Biochemist: What is the target, and where does the binder sit?

Structural biologist: It is an Actinomycetota protein containing a pyridoxamine 5'-phosphate oxidase N-terminal domain. A helical minibinder of 64 residues lies across its strands and the neighbouring helices and loops.

Biochemist: The target sequence is: MFAPETTAFVEAGPALIVGTVGADGAPHATRGWGLTVLDRGTGEIRLLLDADDDQARANLVETGAIAITATDVPTLRSMQMKGTCTEVAPATDLDMERSARYRDAFFTDIEAIERTPRELPERLAPTALSACTVRVGELFDQTPGPAAGTPMQRAGPH

The starting binder is: MSLEEFRKKVKEEGLSKSEIARYLKKLEILSFVNEELAKELKKSPEFLDFIFSPESFNEPSFLS

The two are predicted to dock like this:
Amino acid sequence: MFAPETTAFVEAGPALIVGTVGADGAPHATRGWGLTVLDRGTGEIRLLLDADDDQARANLVETGAIAITATDVPTLRSMQMKGTCTEVAPATDLDMERSARYRDAFFTDIEAIERTPRELPERLAPTALSACTVRVGELFDQTPGPAAGTPMQRAGPH
Amino acid sequence: MSLEEFRKKVKEEGLSKSEIARYLKKLEILSFVNEELAKELKKSPEFLDFIFSPESFNEPSFLS
């Protein structure tokens, strides 16, 4: 599922936008605050979300359907992950450490590109997180250009 | 750039699919520093299509 370079991309500081749906099909977007690839072969990931986004959590518990877009801030290189959330739990201390590293990288890139003091967007970051276990079933290239929306392939044999 | 400015520019200038995708990605990133934009973007048809369908970047739904 995830090549080494794809793993490095999603684990860095990309902008993470998450789509969920309720049982009625109503869509709800939220932000991701860190992503770790747990198993490159199976496509299992751990995604961190704002614990105070009750609608996102309810949707993930009800349907499990999830779409995650990762966008590199400096280049707009992008990919979309589609899959199923299998578990939602409170974030651990390790999750909070991972999110802190994610936010440092992400806000550093935002500050460099948007020329906005990082203290401004840092004040908007959540203080509590939920951890979502996701089984990614599909990867798509979403980089703006003619290849956008194409399925991604793994790197060849290791 | 605001969401309204983006829509006006798309309508008036006949932007290519790649240019539209670049603007949507820029709006996505700006939403992390602009709460009002974040609220508007999360409800917009363009952004919701982007989240759930990678093909939408080739043919954004609000242009049809």
């Amino acid at each position: 599922m995830f090549a080494p370079e794809t793993t490095a991309f999603v684990e860095a500081g990309p902008a993470l936008i998450v789509g969920t749906v309720g049982a009625d099909g109503a869509p709800h977007a939220t932000r991701g605050w860190g992503l770790t690839v747990l198993d490159r072969g199976t496509g299992e990931i751990r995604l961190l979300l704002d614990a105070d986004d009750d609608q996102a959590r309810a949707n993930l518990v009800e349907t499990g359907a999830i779409a995650i877009t990762a966008t590199d801030v400096p280049t707009l290189r992008s990919m979309q992950m589609k899959g199923t959330c299998t578990e939602v739990a409170p974030a651990t201390d390790l999750d909070m450490e991972r999110s802190a590293r994610y936010r440092d990288a992400f806000f550093t890139d935002i500050e460099a590109i948007e020329r906005t003091p990082r203290e401004l967007p840092e004040r908007l970051a959540p203080t509590a997180l939920s951890a979502c276990t996701v089984r990614v079933g599909e990867l798509f290239d979403q980089t703006p250009g003619p290849a956008a929306g194409t399925p991604m392939q793994r790197a060849g044999p290791h | 750039m605001s969401l309204e400015e983006f829509r006006k520019k798309v309508k008036e200038e006949g932007l290519s699919k790649s240019e539209i995708a670049r603007y949507l990605k820029k709006l996505e990133i700006l939403s992390f520093v602009n709460e009002e934009l974040a609220k508007e973007l999360k409800k917009s048809p363009e952004f919701l299509d982007f989240i759930f369908s990678p093909e939408s970047f080739n043919e954004p739904s609000f242009l049809s």

Structural biologist: All structures and outcomes here are computed, and none has been checked by experiment.

Biochemist: What happens on mutating the binder's phenylalanine 32 to glutamate?

Structural biologist: Predicted binding is weaker than for the starting design, which remains the running best. Phe32, on the second helix, rests against the target's Ile17, Arg31, Trp33 and Phe106. With glutamate, no reliable pose emerges. A charge probably suits this largely hydrophobic pocket poorly, despite the nearby arginine.

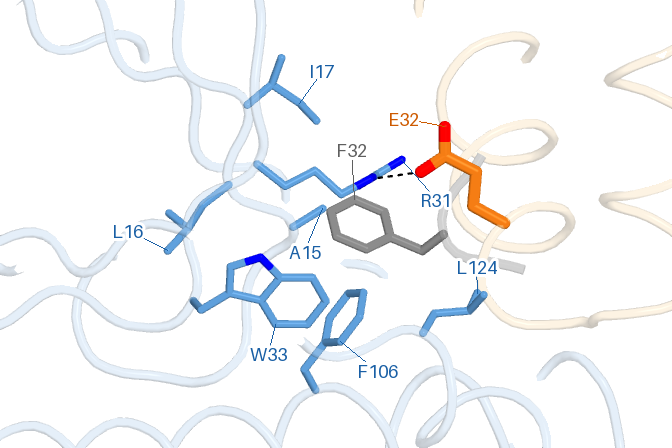
Phenylalanine 32 to glutamate, with the old side chain gray, the new one orange, and target residues including Ile17, Arg31, Trp33 and Phe106 blue. In every panel, a dashed line is a polar contact in that particular model; the text counts only contacts that most of the models share.

Biochemist: How about glutamate 35 to methionine with phenylalanine 50 to leucine?

Structural biologist: The pair underperforms in silico and is dropped. Glu35, on the third helix, touches the target's Leu124, while Phe50, on the fourth, makes a backbone hydrogen bond to the target's Gln142. The new design cannot be placed with confidence, and neither mutation can be blamed separately.

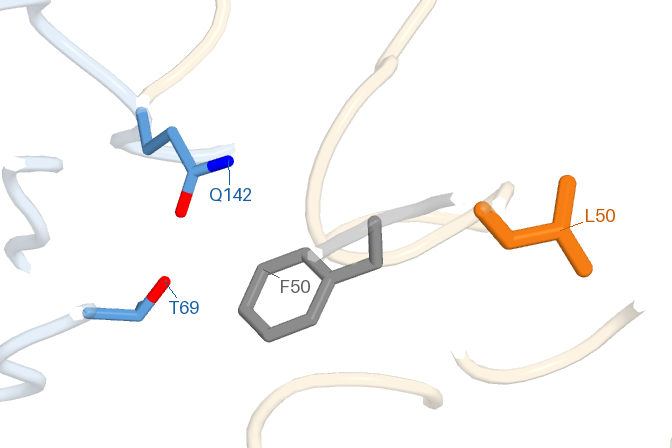
Phenylalanine 50 to leucine, laid onto the earlier pose, near target Thr69 and Gln142.

Biochemist: And leucine 63 to phenylalanine?

Structural biologist: The predicted effect is positive, so this becomes the running best. Neither residue, on the fifth helix, keeps contact with the target. Elsewhere, the binder's Lys25 shifts its packing from target Leu76 to Gln142, and its Phe52 picks up target Ala67. These indirect changes do not clearly explain the gain.

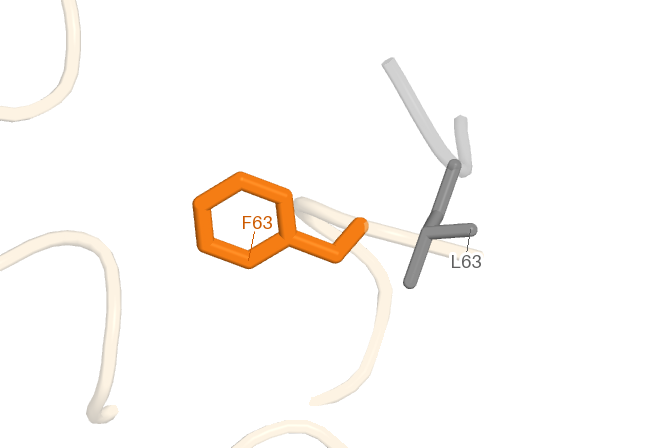
Leucine 63 to phenylalanine, with no target residue close enough to draw.

Biochemist: What does glutamate 28 to isoleucine do?

Structural biologist: Predicted binding is about the same, and glutamate stays. Both side chains lean from the second helix onto the target's Ile17, while the binder's Phe52 loses target Ala67. Trading a charge for a branched hydrophobic group brings no evident benefit here.

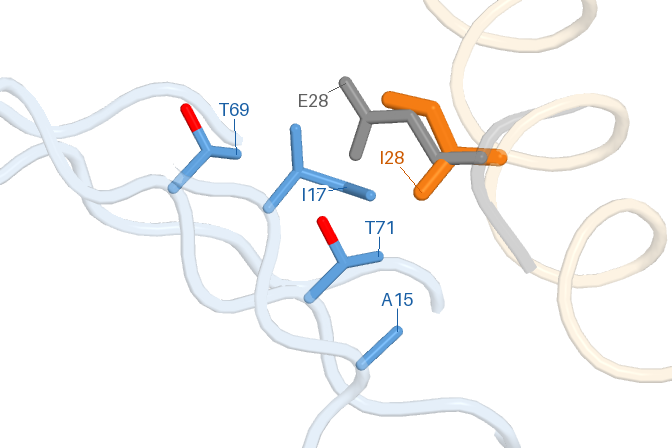
Glutamate 28 to isoleucine, beside target Ala15, Ile17, Thr69 and Thr71.

Biochemist: What about phenylalanine 50 to methionine plus phenylalanine 52 to tyrosine?

Structural biologist: The predicted effect is neutral, so neither is kept. Met50 preserves the backbone bond to target Gln142. Tyr52 still lies against target Gly19, Thr20 and Pro27, losing Ala67 but adding hydrogen bonds to the backbone of Thr20 and His28. Losses elsewhere, including a salt bridge from binder Glu35 to target Arg31, may offset those bonds.

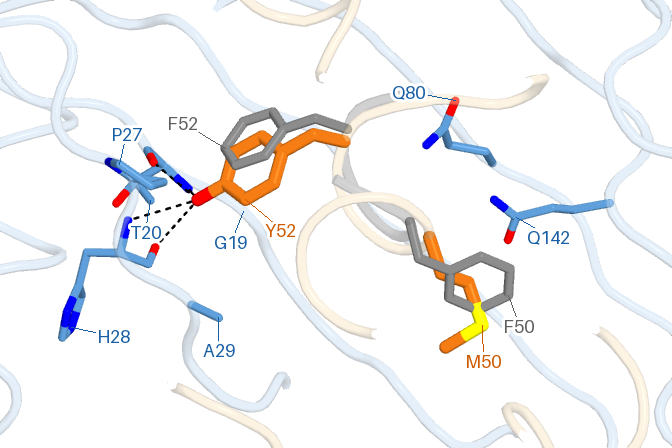
Phenylalanine 50 to methionine and phenylalanine 52 to tyrosine, near target Gly19, Thr20, Pro27, His28 and Gln142.

Biochemist: How does serine 31 to phenylalanine fare?

Structural biologist: It is expected to reduce affinity, so serine remains. The binder's Ser31 makes a backbone hydrogen bond to the target's Arg31, whereas the mutant has no dependable pose. A bulky ring may not fit where the second helix approaches the target so closely.

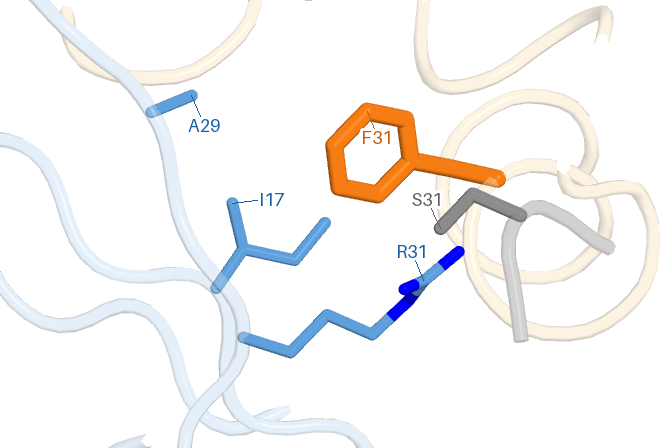
Serine 31 to phenylalanine, next to target Ile17, Ala29 and Arg31.

Biochemist: And leucine 48 to threonine?

Structural biologist: Predicted binding is far weaker, and the mutation is discarded. Leu48, on the fourth helix, sits against the target's Pro27. With threonine, the binder's placement becomes uncertain. A shorter, more polar side chain plausibly covers the proline ring poorly, and threonine is also less comfortable in a helix.

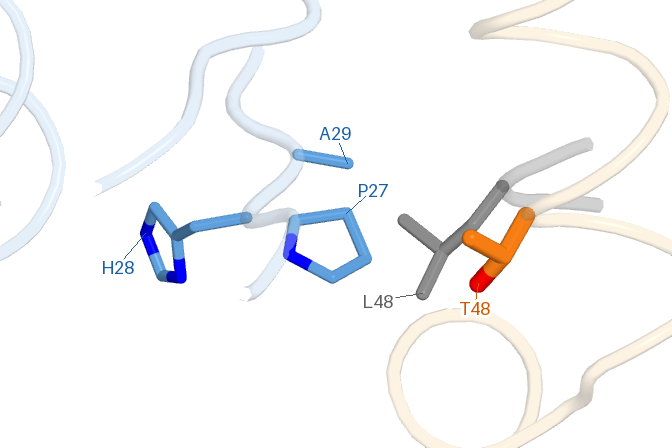
Leucine 48 to threonine, by target Pro27, His28 and Ala29.

Biochemist: What comes of glutamate 28 to alanine?

Structural biologist: This design outperforms the running best in silico and replaces it. Ala28 retains contact with target Ile17. The binder's Leu30 gains target Glu114, although its Lys25 loses a hydrogen bond to target Thr71 and packing against Gln142. Since isoleucine also removes the charge without helping, alanine's small size or helix preference is the likelier explanation.

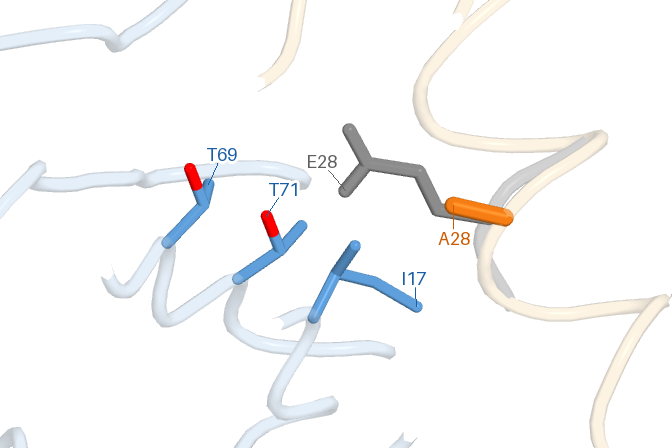
Glutamate 28 to alanine, with target Ile17, Thr69 and Thr71.

Biochemist: What about its neighbour, isoleucine 29 to valine?

Structural biologist: That is predicted to diminish binding, so Ile29 stays. Both residues touch the target's Val73, and the contacts alone do not explain the difference. Valine, one carbon smaller, may fill the space less snugly.

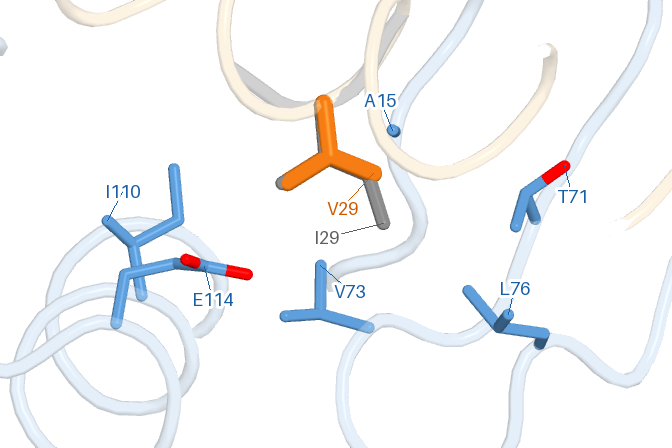
Isoleucine 29 to valine, among target residues including Val73, Leu76 and Ile110.

Biochemist: What happens with glutamate 35 to proline?

Structural biologist: The predicted effect is negative, and glutamate is retained. Its salt bridge to target Arg31 gives way to proline packing against target Leu124. The binder also loses the salt bridge from its Lys42 to target Asp53, and the contact from its Val33 to target Ile110. Lost charge pairing and a more constrained backbone could both contribute.

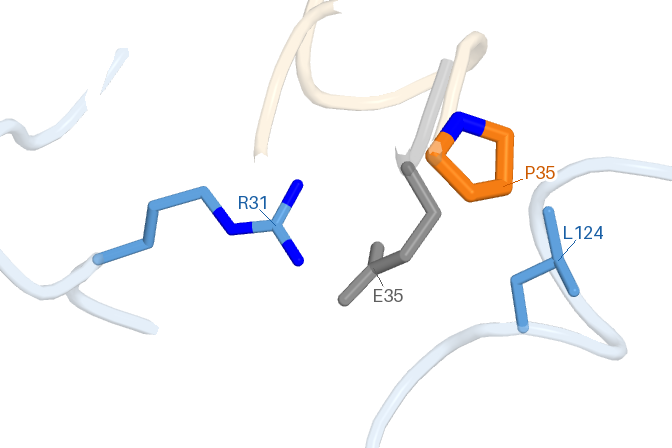
Glutamate 35 to proline, near target Arg31 and Leu124.

Biochemist: And alanine 28 to valine?

Structural biologist: It underperforms by a wide margin in silico, so alanine stays. Val28 still meets target Ile17, and binder Phe47 gains target Ala29, but the binder's Leu30 and Val33 lose target Glu114 and Ile110, respectively. Branching may disturb how the helix sits. Size alone is an incomplete explanation, though, because the larger isoleucine roughly matches glutamate here.

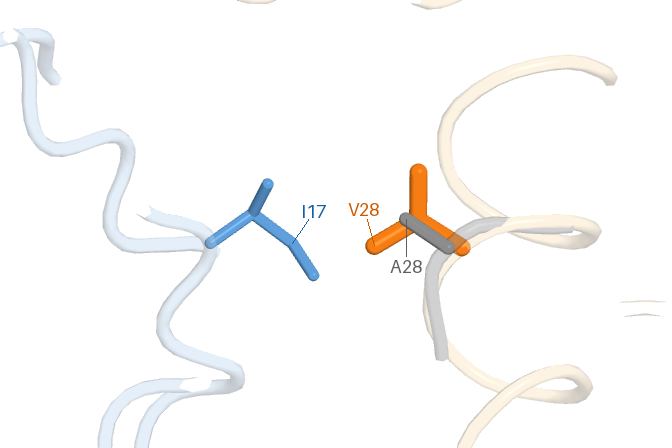
Alanine 28 to valine, beside target Ile17.

Biochemist: How about phenylalanine 32 to valine together with valine 33 to leucine?

Structural biologist: Together they are expected to reduce affinity, and neither is kept. Val32 retains target Arg31 and Phe106 and adds Pro121, but loses Ile17 and Trp33. Leu33 exchanges target Thr116 for Glu114. The salt bridges from binder Glu35 and Lys42 also disappear. An underfilled pocket is plausible, though the mutations' effects cannot be separated.

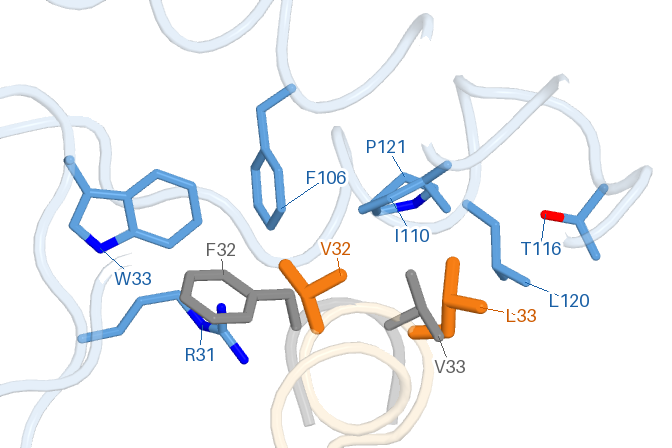
Phenylalanine 32 to valine and valine 33 to leucine, near target Arg31, Trp33, Phe106, Ile110 and Pro121.

Biochemist: What about lysine 25 to tyrosine with phenylalanine 32 to tryptophan?

Structural biologist: The pair is predicted to boost binding, and both enter the running best. Lys25 touches target Thr71, Ser78 and Pro144, with hydrogen bonds to Ser78 and Gln142. Tyr25 keeps that packing, adds target Ile17, Thr69 and Leu76, and bonds to the backbone of Gln142. Trp32 keeps phenylalanine's partners, reaches target Ala15 and Leu16, and bonds to the backbone of target Gly32. Each ring offers a broad surface plus a polar group, which probably suits nonpolar patches edged by exposed backbone. Neither can take the credit alone.

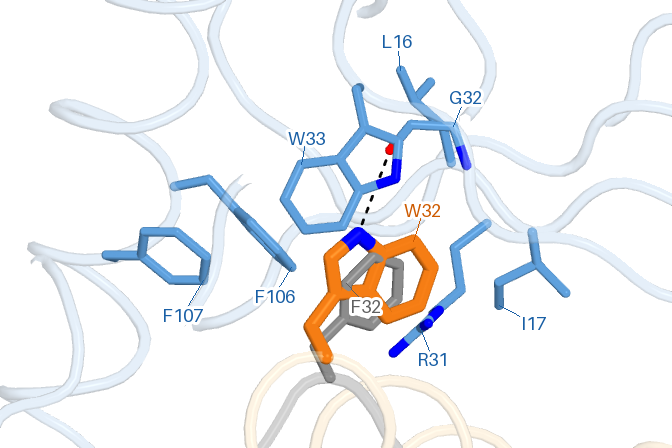
Phenylalanine 32 to tryptophan, among target residues including Leu16, Ile17, Gly32, Trp33 and Phe106.

Biochemist: What does serine 18 to glutamate do?

Structural biologist: Expected affinity is essentially unchanged, so serine remains. Ser18, on the second helix, only grazes the target's Pro144 and Gly145, while glutamate packs against both. A flexible, charged side chain may gain little from touching this uncharged stretch of loop.

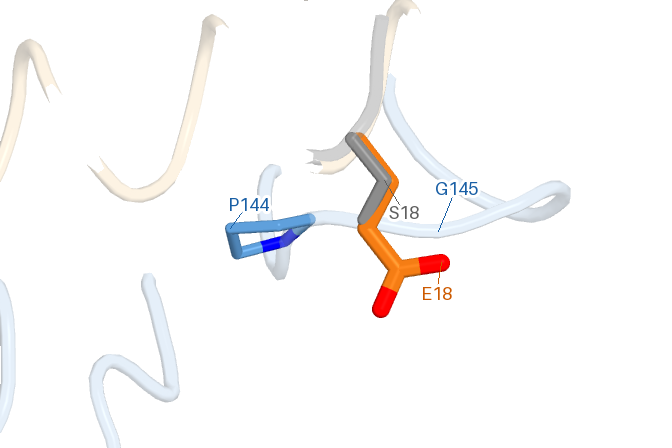
Serine 18 to glutamate, by target Pro144 and Gly145.

Biochemist: And tyrosine 23 to glycine?

Structural biologist: Predicted binding is stronger, making this the running best. Neither residue has a lasting contact with the target, so the interface offers no explanation. Glycine usually destabilizes helices, and this position is in the second helix, which makes the result hard to generalize.

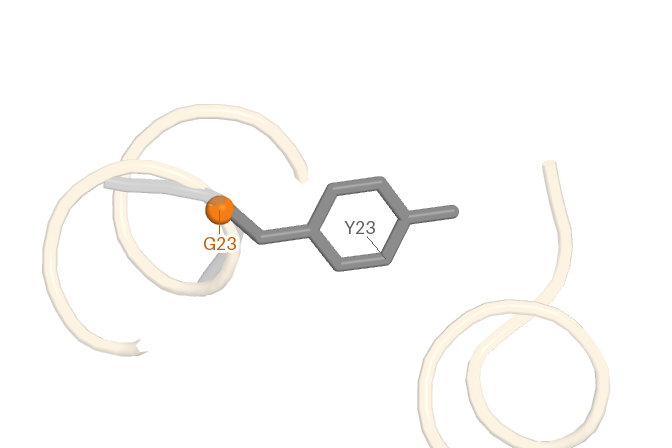
Tyrosine 23 to glycine, with no target residue near enough to show.

Biochemist: How does glutamate 55 to serine fare?

Structural biologist: It underperforms in silico and is not adopted. From a binder loop, Glu55 hydrogen bonds to target Gln142 and touches Ala148 and Gly149. Serine holds no steady contact, probably because it is too short. Among other shifts, the binder's Leu48 loses target His28 and Ala29.

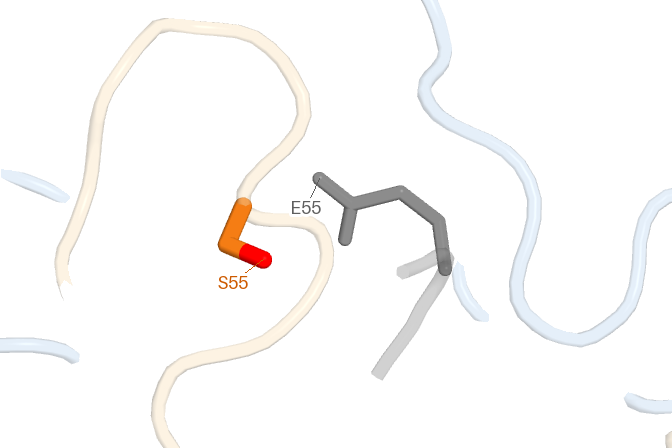
Glutamate 55 to serine, with the old binder laid onto the new pose and no target residue close enough to draw.

Biochemist: Which design is best overall?

Structural biologist: It combines tyrosine 23 to glycine, lysine 25 to tyrosine, glutamate 28 to alanine, phenylalanine 32 to tryptophan and leucine 63 to phenylalanine. Its predicted binding is far stronger than the starting design's, and its interface is modelled with confidence.

Its sequence is: MSLEEFRKKVKEEGLSKSEIARGLYKLAILSWVNEELAKELKKSPEFLDFIFSPESFNEPSFFS

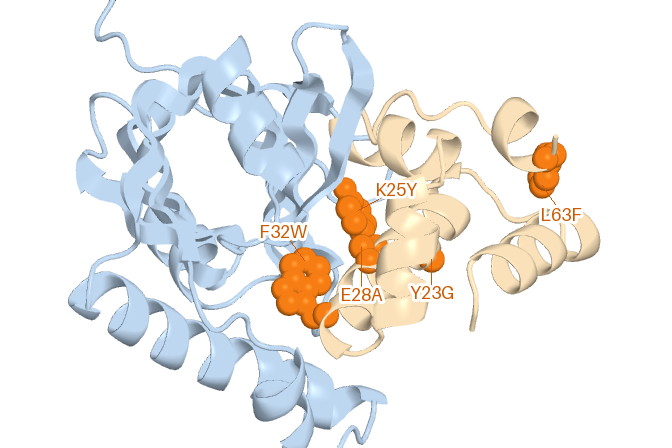
The whole final complex, with the target pale blue, the binder pale orange and side chains that differ from the start as orange spheres.

Biochemist: So what does this target want from a binder?

Structural biologist: On the binder's second helix, the predictions favor aromatics that also hydrogen bond to the target's backbone: Tyr25 and Trp32, supported as a pair, both contacting target Ile17. Between them, they favor a small alanine at 28 and isoleucine over valine at 29. On the fourth helix, hydrophobic Leu48, Ile51 and Phe52 cover the target's strands around Ile17, Pro27 and Ala29, with backbone bonds from the latter two to target Gln80 and Lys82. Long polar side chains complete the modelled interface, with the binder's Glu35, Lys42 and Glu55 meeting target Arg31, Asp53 and Gln142, respectively. Binder Gly23 and Phe63 are favored without a clear reason.

The predictions argue against giving the binder glutamate at 32, a bulky ring at 31, proline at 35 or a short serine at 55, and most strongly against valine at 28 or threonine at 48.